# Substitutions in an antibody Fv against glycine cleavage system H protein 1

The target is the lipoyl-binding domain of *Pseudomonas putida* glycine cleavage system H protein 1: SVTVGITAYAQNALGDVVFVQLPELQQYEKGNEASTVESVKAASGVYMPLTGEVVEVNGQLEDSPELVNEDPMGEGWFFRFI

The starting Fv, numbered sequentially along each chain: VH: QVQLVQSGAEVKKPGSSVKVSCKASGGTFSRRRISWVRQAPGQGLEWMGWIMVSIGLTNYAQKFQGRVIITADESSNTAYMELNSLKSEDTAVYYCAKMFLGFRPGGGSVGQNDFDIWGQGTMVTVSS VL: DIVLTQTPLSLPVSLGDQASISCRSSQSNQYFNGEDYLHWYLQKPGQSPKLLIYKVSNRFSGVPDRFSGSGSGTDFTLKISRVEAEDLGVYFCSQLQLGARITFGAGTKLELK

Folding the sequences together gives this model.
Amino acid sequence: SVTVGITAYAQNALGDVVFVQLPELQQYEKGNEASTVESVKAASGVYMPLTGEVVEVNGQLEDSPELVNEDPMGEGWFFRFI
Amino acid sequence: QVQLVQSGAEVKKPGSSVKVSCKASGGTFSRRRISWVRQAPGQGLEWMGWIMVSIGLTNYAQKFQGRVIITADESSNTAYMELNSLKSEDTAVYYCAKMFLGFRPGGGSVGQNDFDIWGQGTMVTVSS
Amino acid sequence: DIVLTQTPLSLPVSLGDQASISCRSSQSNQYFNGEDYLHWYLQKPGQSPKLLIYKVSNRFSGVPDRFSGSGSGTDFTLKISRVEAEDLGVYFCSQLQLGARITFGAGTKLELK
Repeated sequence: SVTVGITAYAQNALGDVVFVQLPELQQYEKGNEASTVESVKAASGVYMPLTGEVVEVNGQLEDSPELVNEDPMGEGWFFRFI
Repeated sequence: QVQLVQSGAEVKKPGSSVKVSCKASGGTFSRRRISWVRQAPGQGLEWMGWIMVSIGLTNYAQKFQGRVIITADESSNTAYMELNSLKSEDTAVYYCAKMFLGFRPGGGSVGQNDFDIWGQGTMVTVSS
Repeated sequence: DIVLTQTPLSLPVSLGDQASISCRSSQSNQYFNGEDYLHWYLQKPGQSPKLLIYKVSNRFSGVPDRFSGSGSGTDFTLKISRVEAEDLGVYFCSQLQLGARITFGAGTKLELK
């Protein structure tokens, strides 16, 4: 599977993340907007890098969107697809 | 699972302040977004604001901006709501809640009992 | 901020009736990808509010299938296909908007005639 999130550079540019919209567990085409992140400064889309099926999402982000800022390459992951 | 237990009822005079506590138990509090919602007798629900406990970031409803202060003490698993300059129209039941906001997929994450959890409410009566 | 207007404010019914409750937002309530974060709660007498429907039409865990939600844009509806005594109480719509801010409708009291 492939784990999708945003980079340390991207989260720093966004500022404090206040929510993450997580994708449905379904098939998406490359380039579909699978997820959305909103910070105190801006909102941005997160797009499928390849056609695939989302099989897992990081449910912690419902209550703890700050994980995106604190640990973008670890606990701040968004979803996984195959 | 997580339960939210609030402090007891209070009677206050106009012009004073009230601070209601909300203690979480049965899980970690540190990664929670806690909202405060009030309900005047016979009236509807009003969202007052929330706090992201681990970083202390707050967002307040416009109506309460400048009068409400929401804080949290992560080490004691307790959130607080302070409402200043009380008026008779502030008489209400005040709830803390960990609200399900719907960011997650519809059916994919059901299995966690703490998705939408409300405290028992705290009656605050403002009268002279 | 967005204002949610519920109609009717009071809905007298007989048990077994179909009930329909409207929630209208003052402006489009859509977040990214066209999703509406419009939820419905029931508050029974003496209890805290309880989530029934999330994101317009999804029944929360344990909610009977006689409850259904629909709508898009600014107009949303909660329907109860056959009212039971346990359904009596006050129904609120709520909306999540940008900044993860929340607003509630004024409520609709479902009560016996």

All structures and binding outcomes here are computed predictions, not measurements.

## VH F100R with VL V56A/I102L

This design is a better predicted binder than the start and becomes the working design. In CDR-H3, VH F100 rested against target E62, whereas arginine forms salt bridges with both E62 and D63. Neither VL position holds a steady contact before or after. Matching the target's negative charge plausibly outweighs the backbone hydrogen bonds that VH L101 and G102 lose to E62, though the arginine is not tested alone.

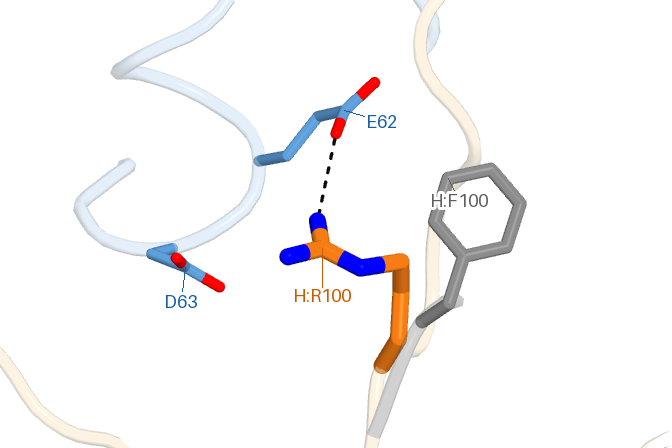
VH F100R beside target E62 and D63, with the old side chain gray, the new one orange and target residues blue. In every panel, a dashed line is a polar contact in that particular model; only those that persist from model to model count as bonds in the text.

## VH L57I/L101F/G102D

These substitutions are computed to be strongly unfavorable. VH I57 in CDR-H2 and F101 in CDR-H3 keep their predecessors' contacts with target D16 and F19, respectively. VH D102, however, puts a carboxylate near target E62, and VH R104 moves from E62 toward L22. Charge repulsion is a likely contributor.

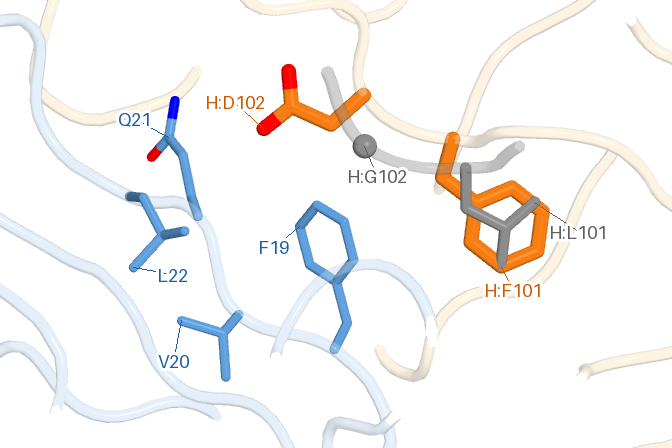
VH G102D and L101F with target F19, V20, Q21 and L22.

## VH W50S/S54I with VL A100R

The combination is expected to hurt badly, and no reliable complex emerges. In CDR-H2 of the working design, VH W50 covers target V18 and VH S54 hydrogen-bonds to target E66. Serine cannot replace the ring's surface, nor isoleucine the hydroxyl. VL R100 also adds bulk where alanine only grazed the target. Any of these could be responsible.

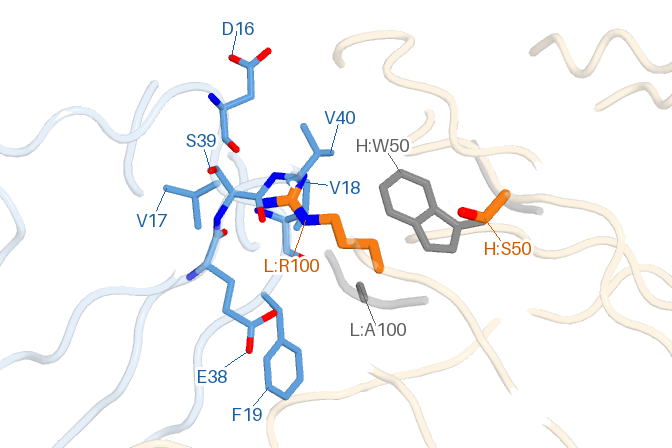
VL A100R and VH W50S, overlaid on the working design's pose, near target V18, F19 and E38.

## VH R31K/G102K/G106K

This design is a much poorer predicted binder. Lysine at VH 31 in CDR-H1 still touches target S64 but loses arginine's salt bridges to E66 and E70. VH K102 gains a bridge to target E38 and contact with F19, while VH K106 merely brushes E24. Extra positive charge is not enough, even on an acidic target. Arginine's reach or the glycines' flexibility may matter more.

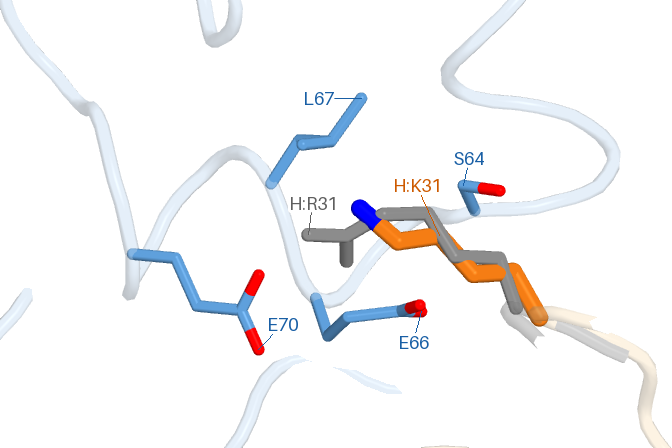
VH R31K with target S64, E66, L67 and E70.

## VH R31T with VL Y31W/N33Q

The prediction is again strongly unfavorable. VH T31 makes a backbone hydrogen bond to target S64 but cannot form salt bridges. In CDR-L1, Y31 lay across target F19, Q21, T36 and E38 and hydrogen-bonded to E38; tryptophan retains only contact with E38. VL Q33 trades a hydrogen bond to target Q21 for contact with E33. Losses on both chains probably contribute.

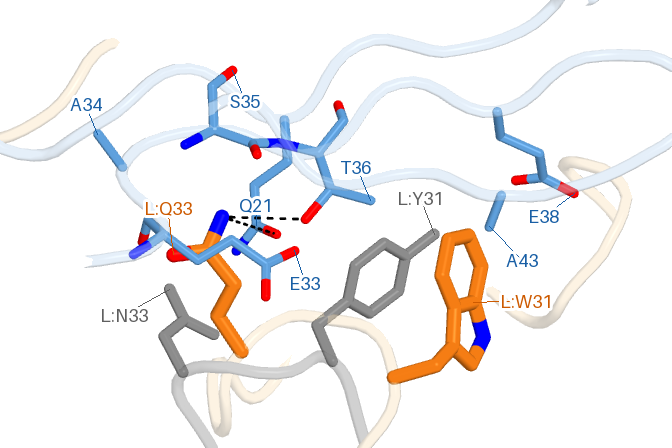
VL Y31W and N33Q near target Q21, E33, T36 and E38.

## VH I55V/F115E

This pair is predicted to be advantageous and is carried forward. The smaller valine in CDR-H2 stays against target E66 but no longer reaches D16. In CDR-H3, a phenylalanine without steady contacts becomes a glutamate close to the like-charged target D63. These contacts do not explain the gain.

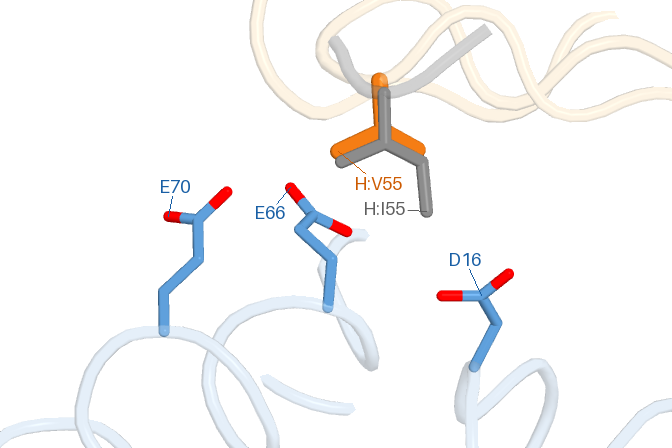
VH I55V with target D16, E66 and E70.

## VH R33S/F103H/V110S

Together these are predicted to be severely damaging, leaving no dependable pose. In the working design, VH R33 in CDR-H1 hydrogen-bonds to the backbone of target V18, and VH F103 lies against L22. VH V110 in CDR-H3 now sits on target E56 and W77, its backbone bonded to those of V57, G59 and Q60. The smaller, polar replacements may weaken several anchors at once.

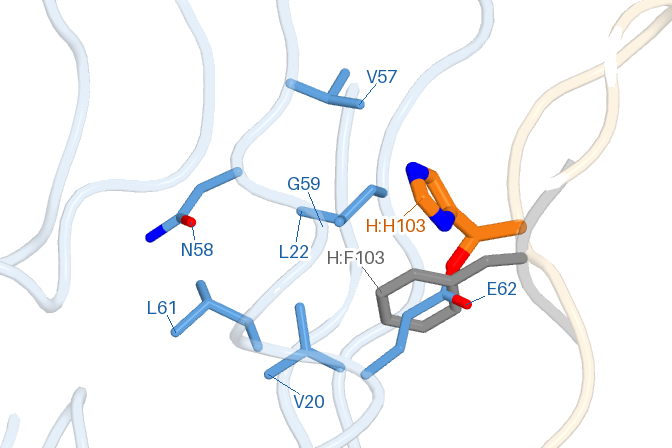
VH F103H near target V20, L22, V57 and E62.

## VH V55I/K98R with VL Y31F

This design is expected to hurt considerably. The pose shifts, and the restored VH I55 only grazes target E70 instead of resting on E66. At the base of CDR-H3, R98 fails to keep lysine's salt bridge to target D63, and VL F31 loses tyrosine's faint contact with T36. A new bridge from VH R104 to target E62 apparently cannot compensate.

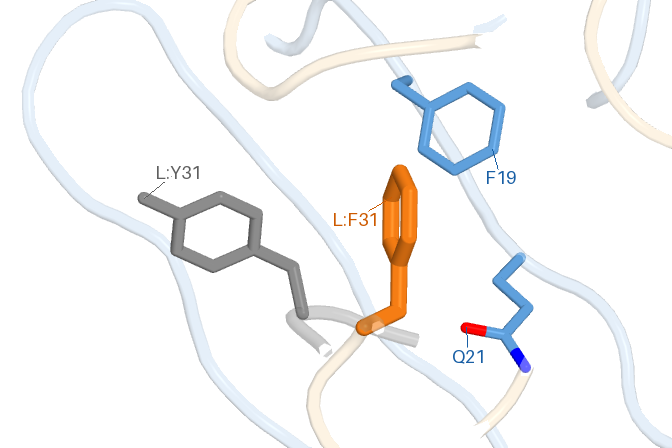
VL Y31F with target F19 and Q21.

## VH N113L with VL Y31P/F32I

The result is a far poorer predicted binder. Leucine at VH 113 in CDR-H3 cannot supply asparagine's hydrogen bond to target D63. VL P31 only skims target E38, and VL I32 contacts F19 where phenylalanine contacted T36. The lost hydrogen bond may be costly, and proline may also distort CDR-L1.

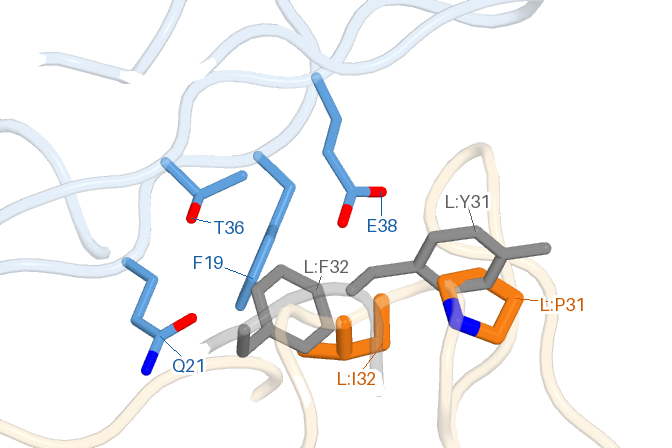
VL F32I and Y31P with target F19, Q21, T36 and E38.

## VH L101E/G102D with VL L96M

These changes are computed to be highly unfavorable, and the complex cannot be placed reliably. In the working design, VH L101 and VL L96 in CDR-L3 both contact target F19, and the L101 backbone bonds to E62. Adjacent carboxylates would suit neither the nonpolar F19 nor the acidic E62. The methionine's contribution is unclear.

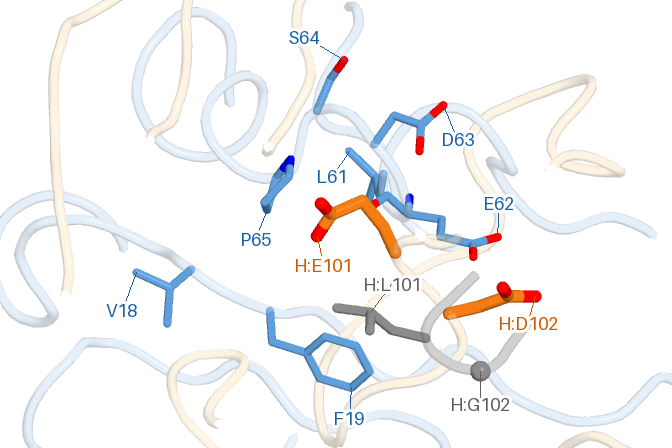
VH L101E and G102D, overlaid on the working design's pose, near target F19, E62 and D63.

## VH F103Y/G107E with VL E35K

This set is expected to help and becomes the working design. VH Y103 keeps the contact with target L22, extends to P23 and adds a hydrogen bond to the L22 backbone. In CDR-L1, E35 sat near the like-charged target E24; lysine removes that repulsion and also bonds to the L22 backbone. VH E107, like the glycine, scarcely meets target L25. The tyrosine and lysine are the likeliest contributors.

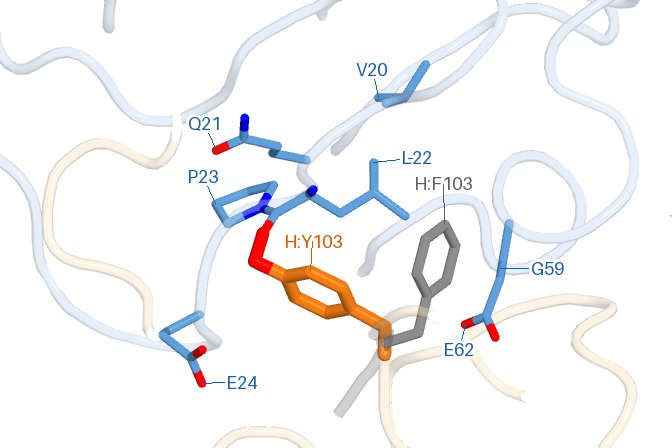
VH F103Y near target Q21, L22, P23 and E24.

## VH Y103R/S109R with VL K35S

This design is a poorer predicted binder. VH R103 gains a salt bridge to target E24 and a hydrogen bond to the P23 backbone, and VH R109 settles against V57. Yet positions VH 103 and VL 35 both give up their bonds to the target L22 backbone, and VH N113 releases D63. The ring and those hydrogen bonds seem worth more than the new ion pair.

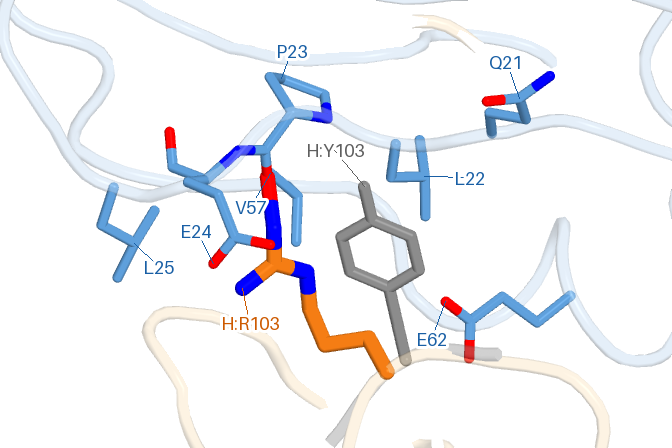
VH Y103R near target L22, P23, E24 and E62.

## VH R33I/W50V/V110Q

The trio is predicted to be very damaging, with no credible pose. VH I33 has no side-chain donor for the backbone of target V18, and VH V50 offers that residue much less surface than tryptophan. VH Q110 puts a longer, polar group where valine fitted against target E56 and W77. Their effects cannot be separated.

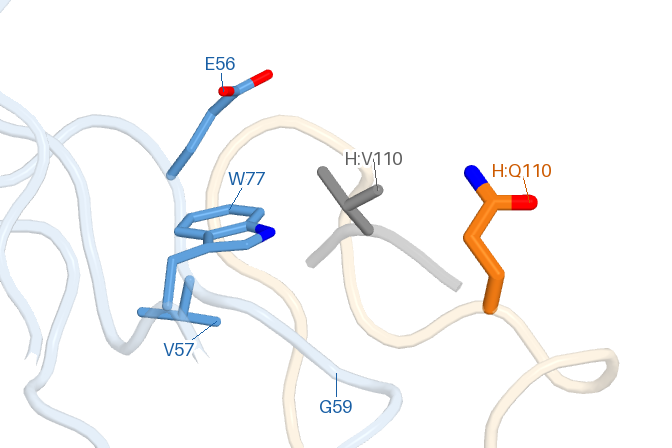
VH V110Q, overlaid on the working design's pose, with target E56, V57, G59 and W77.

## VH W50H/Q112N

Both together are computed to be strongly unfavorable. VH H50 loses tryptophan's contact with target V18. In CDR-H3, Q112 touched target G59 and hydrogen-bonded to E62, whereas asparagine only brushes D63, and neighboring VH N113 loses its bond there. Both replacements may simply be too short.

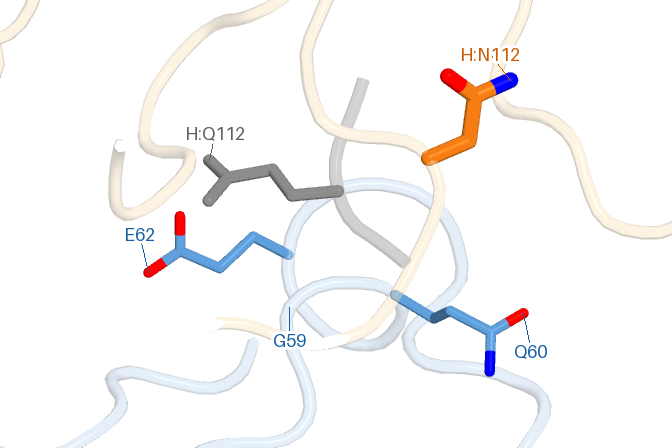
VH Q112N with target G59, Q60 and E62.

## VH L101P with VL F32D/L96P

This design is expected to hurt substantially. VH P101 touches target F19 but loses leucine's backbone hydrogen bond to E62, consistent with proline lacking an amide hydrogen. VL D32 exchanges an aromatic contact with target Q21 for a place beside the like-charged E33, and VL P96 leaves F19. VH Q112 and N113 also lose their hydrogen bonds, suggesting a wider disturbance of CDR-H3.

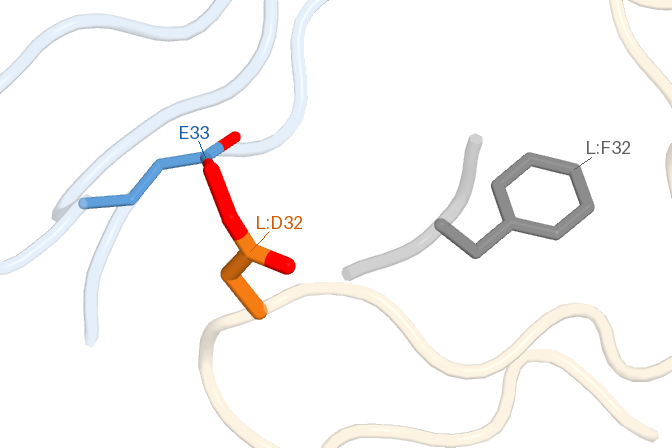
VL F32D beside target E33, with the earlier binder overlaid on the new pose.

## VH R33Q/G102D/G111A

These substitutions are predicted to be severely damaging, and no trustworthy complex forms. VH Q33 may fall short of the target V18 backbone, and VH D102 would again bring an acid toward E62. VH A111 adds a methyl group beside target G59 and Q60, possibly disturbing the backbone pairing of VH V110.

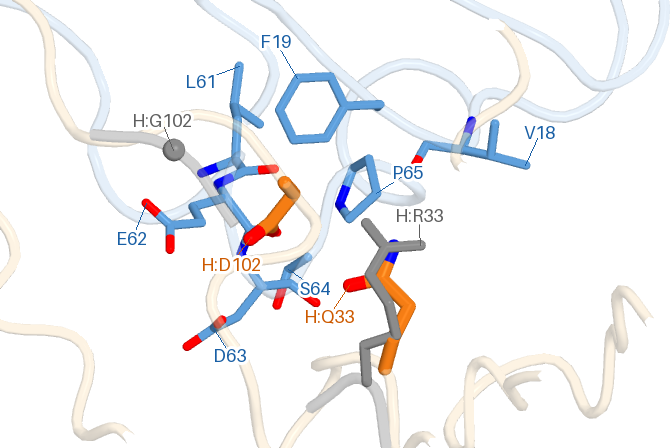
VH R33Q and G102D, overlaid on the working design's pose, near target V18, F19, E62 and D63.

## VH R33H/R104T

This pair makes a much poorer predicted binder. VH H33 preserves the hydrogen bond to the target V18 backbone, and VH T104 bonds to E62 where arginine had no steady contact. Elsewhere, VH Q112 loses its bond to target E62 and VL A100 leaves F19. The contacts explain so large a drop poorly; removing two positive charges near an acidic surface may contribute.

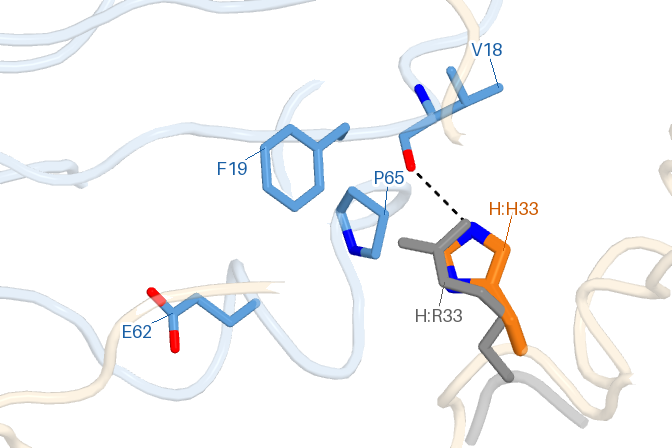
VH R33H with target V18, F19, E62 and P65.

## What the predictions favor against this target

The best design overall carries VH I55V/F100R/F103Y/G107E/F115E and VL E35K/V56A/I102L. It is a far better predicted binder than the start, with a confidently modelled interface: VH: QVQLVQSGAEVKKPGSSVKVSCKASGGTFSRRRISWVRQAPGQGLEWMGWIMVSVGLTNYAQKFQGRVIITADESSNTAYMELNSLKSEDTAVYYCAKMRLGYRPGEGSVGQNDEDIWGQGTMVTVSS VL: DIVLTQTPLSLPVSLGDQASISCRSSQSNQYFNGKDYLHWYLQKPGQSPKLLIYKASNRFSGVPDRFSGSGSGTDFTLKISRVEAEDLGVYFCSQLQLGARLTFGAGTKLELK

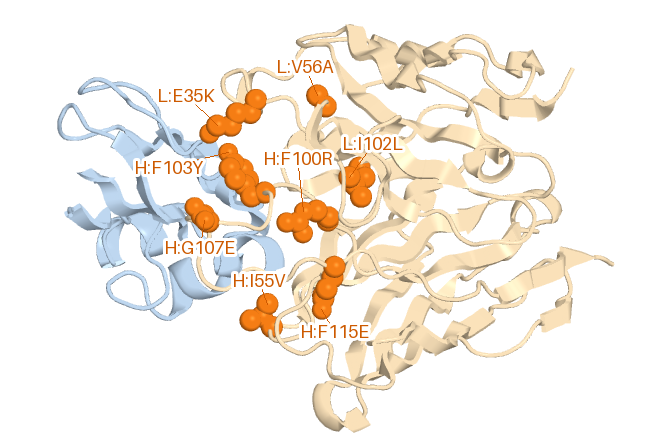
The final complex, with the target pale blue, the binder pale orange and side chains that differ from the start as orange spheres.

Every design changed several residues, so preferences at single positions are inferences. The predictions favor well-placed positive charges: VH R31 at target E66 and E70, VH K98 at D63, and VL K55 at E24. VH R100 arrived with a predicted gain, although its salt bridges are absent from the final model. Designs swapping lysine and arginine at VH 31 or 98 fared badly.

They also favor hydrogen bonds to the target backbone, from VH R33 to V18 and from VH Y103 and VL K35 to L22. CDR-H3 pairs its own backbone with target V57, G59 and Q60 through G108 and V110, while the amides of VH Q112 and N113 meet E62 and D63. Nonpolar side chains complete the fit: VH W50 and M52 on target V18, VH V110 on W77, and VL Y37, L96 and A100 around F19.

The predictions disfavor replacing VH R33, shrinking VH W50, making VH 110 polar, putting either charge at VH 102, and introducing prolines into the contact loops. New acids beside target E62 or E33 also look risky, though VH E115 near D63 shows that a like-charge pair can be tolerated.